# A helical minibinder against an archaeal Holliday junction resolvase

The starting design was a 93-residue minibinder, built largely of helices. Its target was a Holliday junction resolvase from Archaea, an enzyme that cuts four-way DNA junctions.

Target sequence: MSKIKGRNFENYVKKKLEREGYFVVRSAASKLPDLVALKGDEILLVECKFNNYLPESDRRALLRIKNLVPRARIILATHELGRVVFKEIE

Starting binder sequence: DEERRKIRRAIIFALTILIELLKKRRDNGEAKKEPDKDDENAIKEKLKGIKNPKIAAVILAFLLAALKSVKSKEEANRMIAKAKRQRREAKRQ

In silico complex, binder last:
């Protein structure tokens, strides 16, 4: 996916999470997923994959993040038929 | 759940630091300034009270990303208001 399309999708996911009450920022660190979202006692680390494709290497990287911050929820955000779908990575 | 309470307290603390940093930058005419090493070191010092270093690292990354995203005094004010709302919500739980 092109860098421009992926960045637009990230912005869309960020706005959607904000409407759901999360305080959301785009991560500056290369070791974190695309977005960090906070609400109450929740920390979401959100990876955005527009085409609903999560290579096994990316899945393992997300799980390593989960090992580092076990109480954070690791979320895959995808675009499916015109809408954002959130999937929790365990 | 003790671990959930620790995370909630850490989030409240992070939002408090963010509000403080945004107000200081806004009041000094530096709302859009890129965070530098001095900013990072000052934030690390504020985070010494967080015992879990992995949570502290996530909060540090969050704070730096939040500061980097602000490009005007108006954006700083909007982020302060949002952070205050989220902090109030976290305290109610």
């Amino acid at each position: 996916m092109s860098k421009i399309k992926g960045r637009n999708f990230e912005n869309y996911v960020k706005k959607k999470l904000e409407r759901e009450g999360y305080f959301v920022v785009r991560s500056a660190a290369s070791k974190l997923p695309d977005l960090v979202a906070l609400k109450g006692d929740e920390i979401l680390l959100v990876e955005c994959k527009f085409n609903n494709y999560l290579p096994e290497s990316d899945r393992r990287a997300l799980l390593r993040i989960k090992n580092l911050v076990p109480r954070a929820r690791i979320i895959l955000a995808t675009h499916e038929l015109g809408r954002v779908v959130f999937k929790e990575i365990e | 759940d003790e671990e959930r309470r620790k995370i909630r307290r850490a989030i409240i603390f992070a939002l408090t630091i963010l509000i403080e940093l945004l107000k200081k930058r806004r009041d000094n005419g530096e709302a859009k300034k890129e965070p530098d090493k001095d900013d990072e070191n000052a934030i690390k010092e504020k985070l010494k009270g967080i015992k879990n270093p992995k949570i502290a690292a996530v909060i540090l990354a969050f704070l730096l990303a939040a500061l980097k995203s602000v490009k005007s005094k108006e954006e700083a004010n909007r982020m302060i208001a949002k952070a205050k709302r989220q902090r109030r919500e976290a305290k109610r739980q």

Every structure and change in binding described here was predicted by computation, not observed in an experiment.

Three binder helices met a patch of target strands and their neighboring loops. Helix 1 lay along the target's Asp41, Ile43 and Arg71, its Arg4 and Arg8 forming salt bridges with Asp41. Helix 3 set Phe62 against a hydrophobic surface made of the target's Phe23, Val25, Val36 and Leu38. Helix 4 ran past the target's Gly21, Phe23 and Gly40. Each round altered the current lead, meaning the best design so far, and was judged against it. The starting design was the first lead.

## Round 1: Lys54Phe

Binder Lys54, in helix 3, rested against the target's Leu68. With phenylalanine there, the design was predicted to underperform the current lead. No reliable pose emerged. An aromatic ring might seem a good partner for leucine, but it may have been too bulky or rigid for this spot.

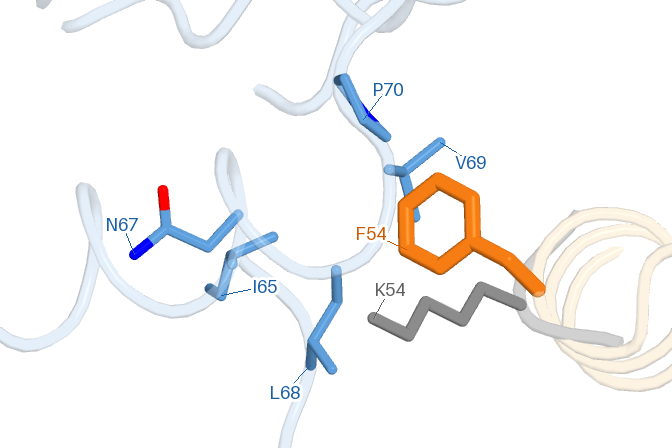
Lys54Phe overlaid on the earlier pose near target Leu68 and Val69, with the old side chain gray, the new one orange and target residues blue. Each close-up shows one of several predicted models, with close polar atoms joined by dashes; the text goes by what most predictions agree on, which may be fewer bonds.

## Round 2: Ile7Lys

Binder Ile7, in helix 1, touched the target's Asp41, Ile43 and Arg71. On its replacement by lysine, affinity was expected to decrease. The complex could not be modelled with confidence. Although lysine could in principle pair with Asp41, it probably sacrificed nonpolar contact with Ile43 and brought a positive charge toward Arg71.

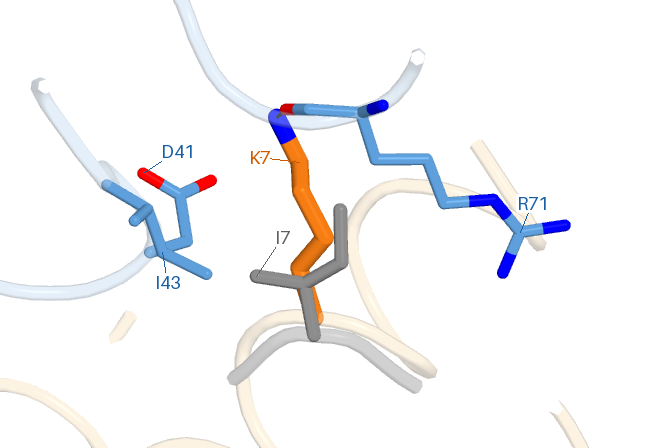
Ile7Lys with target Asp41, Ile43 and Arg71.

## Round 3: Ala83Tyr

Binder Ala83, in helix 4, lay against the target's Phe23. Given a tyrosine there, the binder was predicted to hold the target less strongly. Its placement became uncertain, suggesting that a space suited to a methyl group could not take a whole ring.

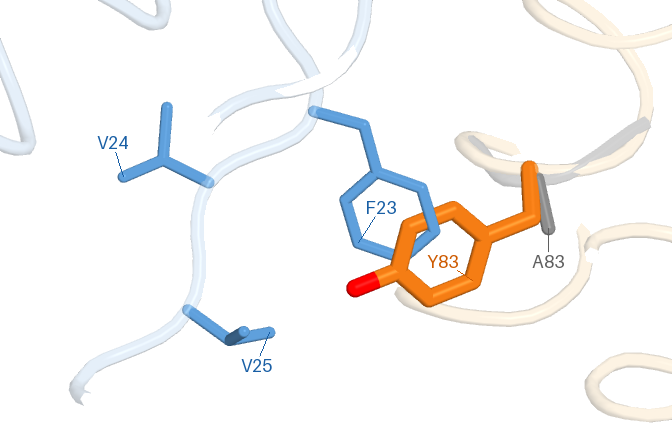
Ala83Tyr overlaid on the earlier pose near target Phe23, Val24 and Val25.

## Round 4: Glu3Gln

Binder Glu3, at the start of helix 1, leaned on the target's Arg71. The computed effect of Glu3Gln on binding was about neutral. Glutamine, similar in shape but uncharged, kept the contact, so the negative charge apparently contributed little in this design. The lead was unchanged.

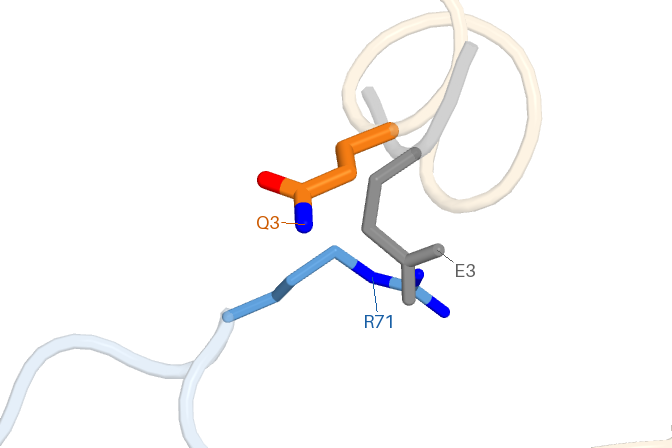
Glu3Gln beside target Arg71.

## Round 5: Leu18Asn

Binder Leu18, in helix 1, was another neighbor of the target's Phe23. The model estimated that Leu18Asn diminished binding, and it gave no dependable pose. A short polar amide is probably a poor substitute for leucine against an aromatic ring, and asparagine also favors helices less.

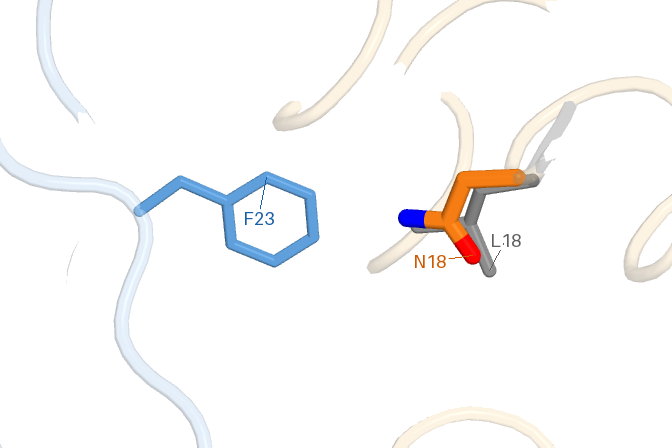
Leu18Asn overlaid on the earlier pose near target Phe23.

## Round 6: Asn52Asp

Binder Asn52 sat in a loop before helix 3, without lasting contact with the target. The aspartate variant was predicted to outperform the current lead by a wide margin. Asp52 made no persistent contact either, so the contacts did not explain the gain. Its charge may have steadied the start of helix 3 or complemented the positively charged target from a distance. Asn52Asp was carried forward.

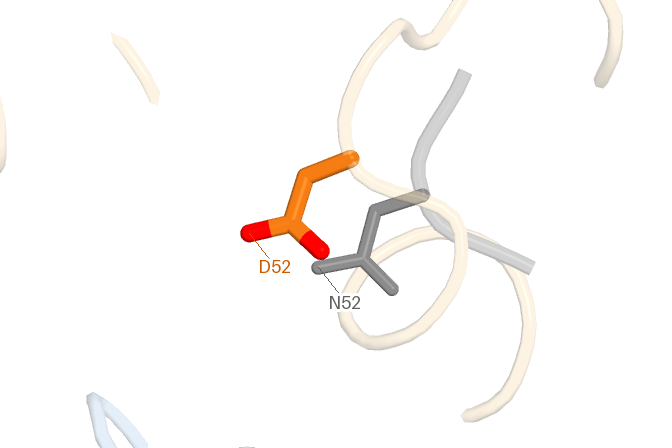
Asn52Asp, with no target residue close enough to be drawn.

## Round 7: Arg8Tyr + Lys54Arg

In the current lead, binder Arg8 touched the target's Asp41, while Lys54 touched Leu68 and Val69. With both changes, affinity was expected to fall sharply. No trustworthy pose was found. Removing a positive charge beside Asp41 and enlarging residue 54 were both plausible causes, and the round could not separate them.

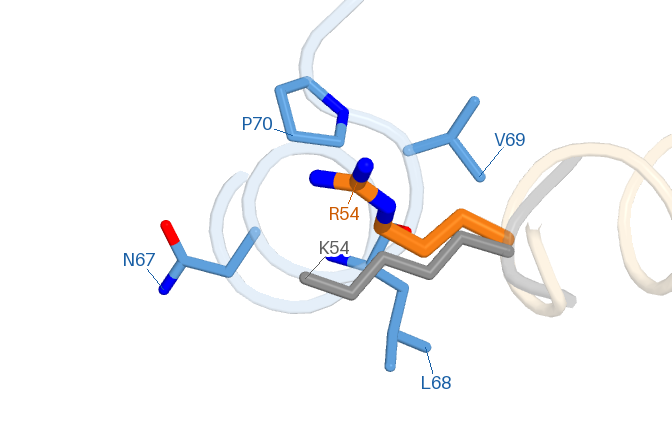
The Lys54Arg change overlaid on the earlier pose near target Leu68 and Val69.

## Round 8: Leu18Met

Binder Leu18 still lay against the target's Phe23. With methionine in its place, the binder was predicted to bind less strongly. Met18 kept the contact, so simply reaching the ring was not enough. Taken with Leu18Asn, this suggested that leucine's branched shape mattered as well as its nonpolar character.

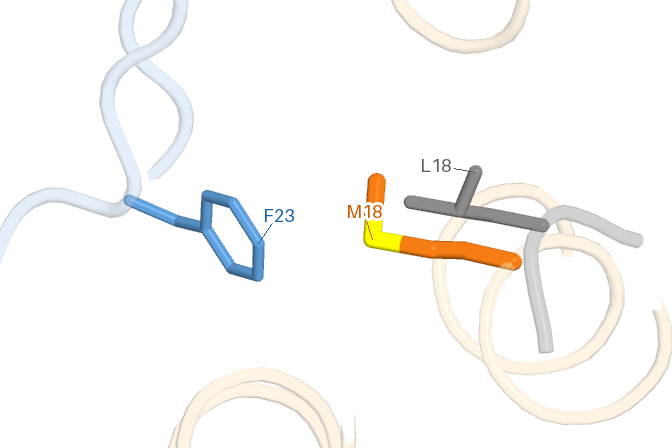
Leu18Met beside target Phe23.

## Round 9: Gln86Gly

Binder Gln86, in helix 4, hydrogen-bonded to the backbone of the target's Gly21 and touched Phe23. The modelled effect of Gln86Gly was roughly neutral. Glycine lost both contacts, but binder Lys54 gained a hydrogen bond to the backbone of target Asn67, and binder Ala83 came against Phe23. Either these compensated or glutamine had contributed little. The change was not kept.

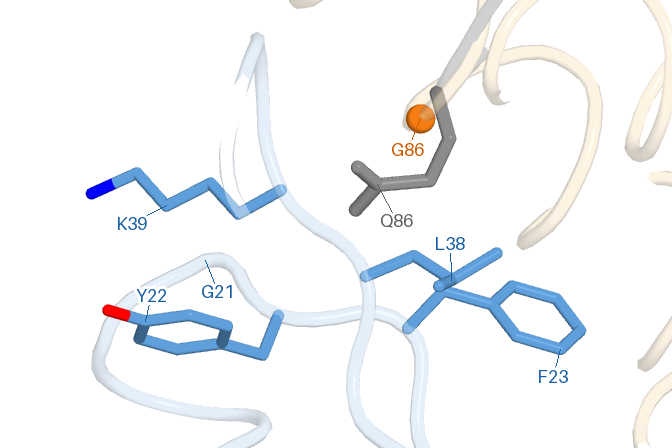
Gln86Gly with target Gly21, Tyr22 and Phe23.

## Round 10: Lys68Ala

Binder Lys68, in helix 3, had no regular partner on the target. The model estimated that Lys68Ala greatly diminished binding. Alanine had no partner either, and the contacts left the loss unexplained. The lysine may have served the binder's own structure.

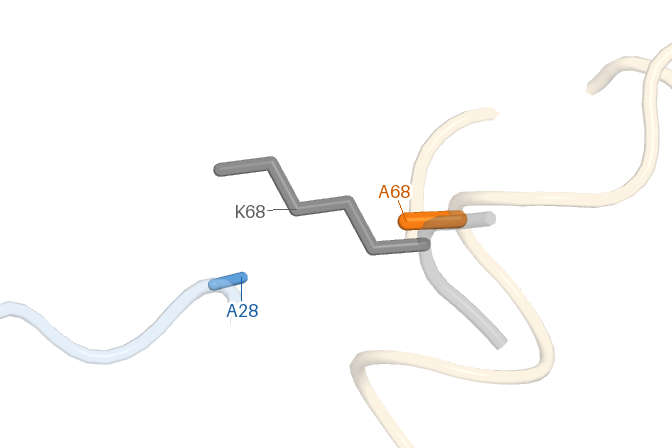
Lys68Ala near target Ala28.

## Round 11: Gln93Asn

Gln93, the binder's last residue, only grazed the target's Gly40 and Asp41. The asparagine variant was predicted to roughly match the current lead, which stayed in place. The shorter side chain lost those faint contacts, which had probably been worth little at a loose chain end.

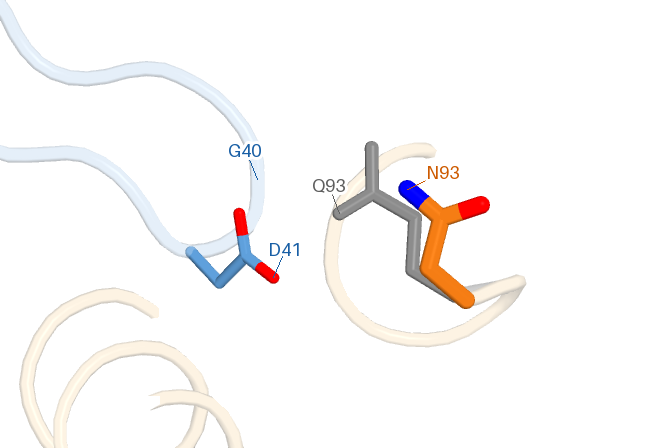
Gln93Asn near target Gly40 and Asp41.

## Round 12: Arg4Trp

Binder Arg4, in helix 1, lay against the target's Asp41 and formed a salt bridge with it. With tryptophan substituted, a steep decrease in affinity was expected. The model no longer placed the binder confidently. A large neutral ring cannot supply the charge pairing that likely held this end of the helix to the target's loop.

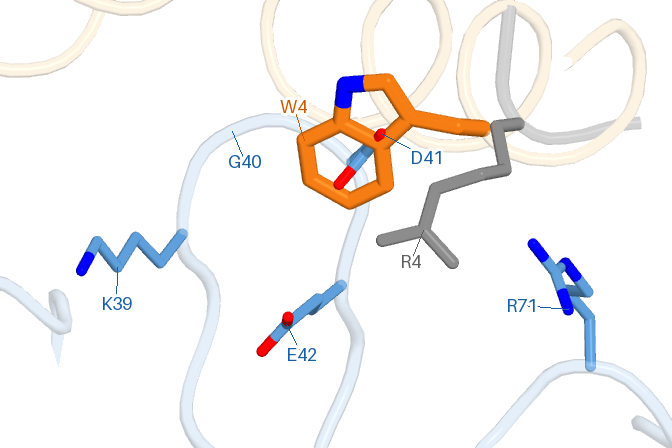
Arg4Trp overlaid on the earlier pose near target Gly40, Asp41 and Glu42.

## Round 13: Gln86His

Binder Gln86 retained its hydrogen bond to the target's Gly21 backbone and its contact with Phe23. Changed to histidine, it gave a binder predicted to bind more strongly. His86 gave up the hydrogen bond but touched both Tyr22 and Phe23. Since glycine had cost nothing evident, the bond was probably dispensable, whereas a flat ring beside two aromatic residues added useful contact. Gln86His joined Asn52Asp in the lead.

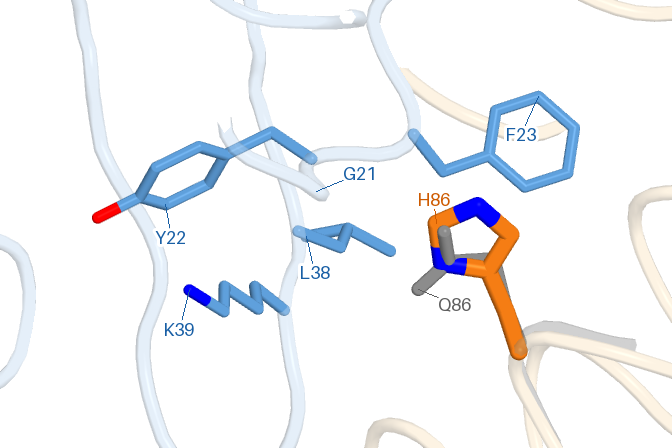
Gln86His with target Gly21, Tyr22 and Phe23.

## Round 14: Met79Ser

Binder Met79, in helix 4, reached the target's Phe23. The computed effect of Met79Ser on binding was close to neutral. Serine made no lasting contact, which suggested that methionine was a minor member of the group around that ring. The lead kept Met79.

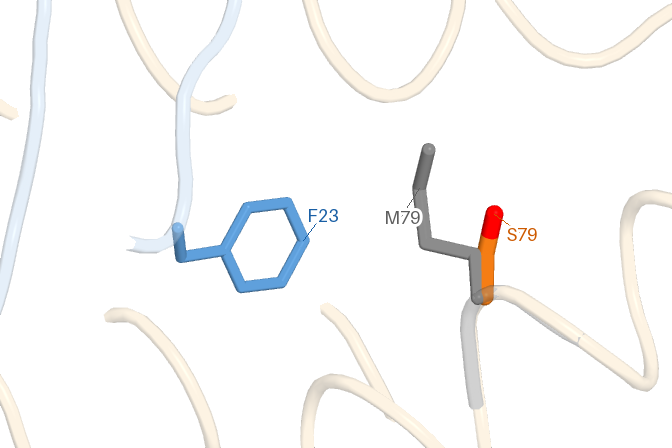
Met79Ser near target Phe23.

## Round 15: Phe62Arg

Binder Phe62, in helix 3, covered the target's Phe23, Val25, Val36 and Leu38. The model estimated that Phe62Arg severely weakened binding. No convincing pose remained. Arginine would remove the ring at the heart of the interface and bury a charge among hydrophobic side chains, probably a double penalty.

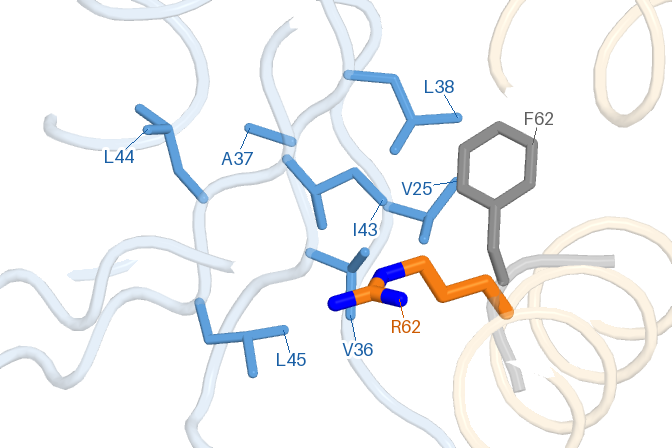
Phe62Arg overlaid on the earlier pose near target Val25, Val36 and Leu38.

## Round 16: Ala90Val

Binder Ala90, late in helix 4, sat against the target's Gly40. The valine variant was predicted to fall far short of the current lead. Val90 still touched Gly40, but contacts shifted elsewhere: binder Ala65 gained one with target Ser27 and binder Ala83 one with Phe23, while binder Ile55 lost target Ile43. The branched side chain may have nudged the binder out of its best seating.

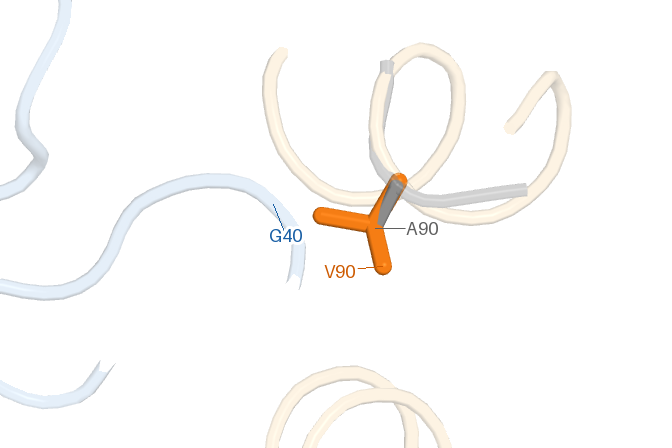
Ala90Val beside target Gly40.

## Round 17: Glu3Met + Ile11Met

Binder Glu3 now formed a salt bridge with the target's Arg71, and Ile11, further along helix 1, touched Leu38, Asp41, Glu42 and Ile43. With methionine at both positions, affinity was expected to drop greatly. The pose was left undetermined. The pair removed a charge interaction and exchanged a compact, branched side chain for a flexible one; either or both could have been responsible.

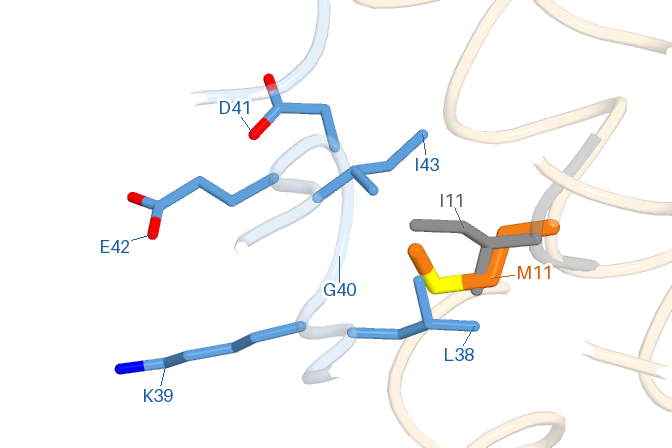
The Ile11Met change with target Leu38, Asp41, Glu42 and Ile43.

## Round 18: Lys54Gly + Ala65Ser

Both positions lay in binder helix 3, where Lys54 touched the target's Leu68 and Val69 and Ala65 touched Val25. So changed, the binder was predicted to bind far more strongly. Gly54 merely brushed its former partners. Ser65 kept Val25, added Ser27 and hydrogen-bonded to the backbone of target Ala28. Less bulk at one end of the helix and a polar anchor further along may both have helped, but neither was tested alone. Both were carried forward.

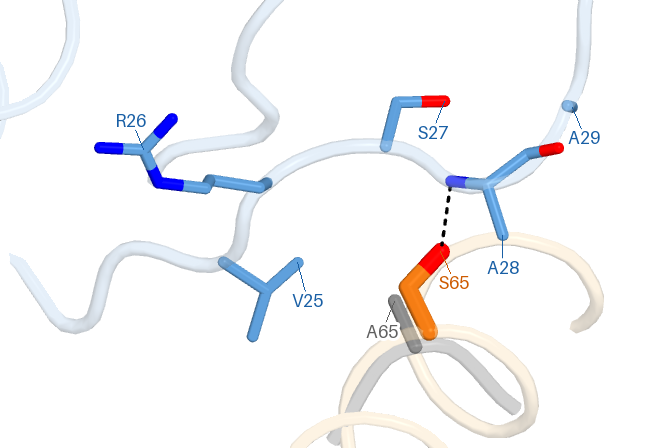
The Ala65Ser change with target Val25, Ser27 and Ala28.

## Round 19: Ile7Gly + Met79Gln

Binder Ile7 touched the target's Asp41, Glu42, Ile43 and Arg71, and Met79 touched Phe23. The predicted effect of the two changes was detrimental. Gly7 only skimmed Asp41 and Arg71, and Gln79 scarcely reached Phe23. Binder Ser65 gained a hydrogen bond to the backbone of target Arg26 but lost Ser27. Because position 79 had tolerated serine and position 7 had not tolerated lysine, the missing isoleucine was the likelier cause, though this was not isolated.

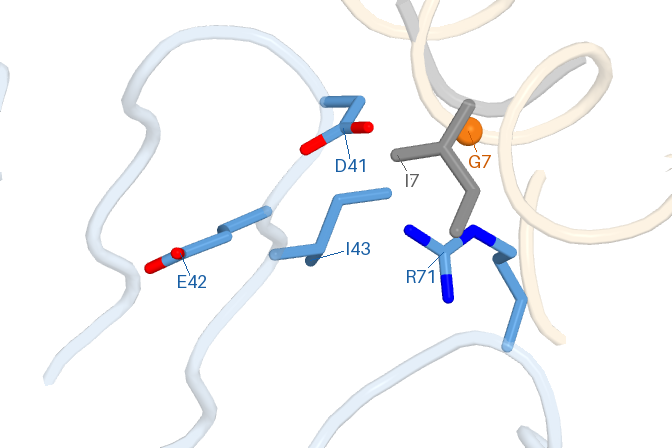
The Ile7Gly change with target Asp41, Glu42, Ile43 and Arg71.

## The final design

The best design was the lead from round 18, carrying Asn52Asp + Lys54Gly + Ala65Ser + Gln86His.

Final binder sequence: DEERRKIRRAIIFALTILIELLKKRRDNGEAKKEPDKDDENAIKEKLKGIKDPGIAAVILAFLLSALKSVKSKEEANRMIAKAKRHRREAKRQ

It was predicted to bind far better than the starting design, with a confidently modelled interface. Binder Asp52 now joined Glu3 in forming salt bridges with the target's Arg71, although binder Lys6 placed a like charge nearby. Binder Lys82 paired with target Glu18.

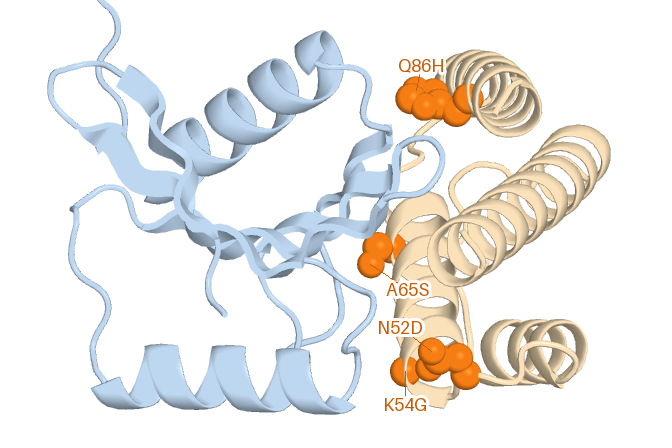
The whole final complex, with the target pale blue, the binder pale orange and the side chains that differ from the start as orange spheres.

## What this target wants from a binder

The predictions favored a hydrophobic center with polar contacts at its rim. On the binder, that meant aromatic Phe62 over the target's strands, leucine at 18 against Phe23, and branched isoleucines at 7 and probably 11 against Ile43. At the rim they favored Arg4 opposite the target's Asp41, histidine at 86 beside Tyr22 and Phe23, aspartate at 52, and glycine at 54 together with serine at 65.

They argued against charged or polar replacements at binder positions 7, 18 and 62, and against added bulk at 54, 83 and 90. Positions 3, 79 and 93 each accepted a substitution with little predicted effect. The models also favored keeping Lys68, a reminder that a residue without a steady partner on the target is not necessarily free to change.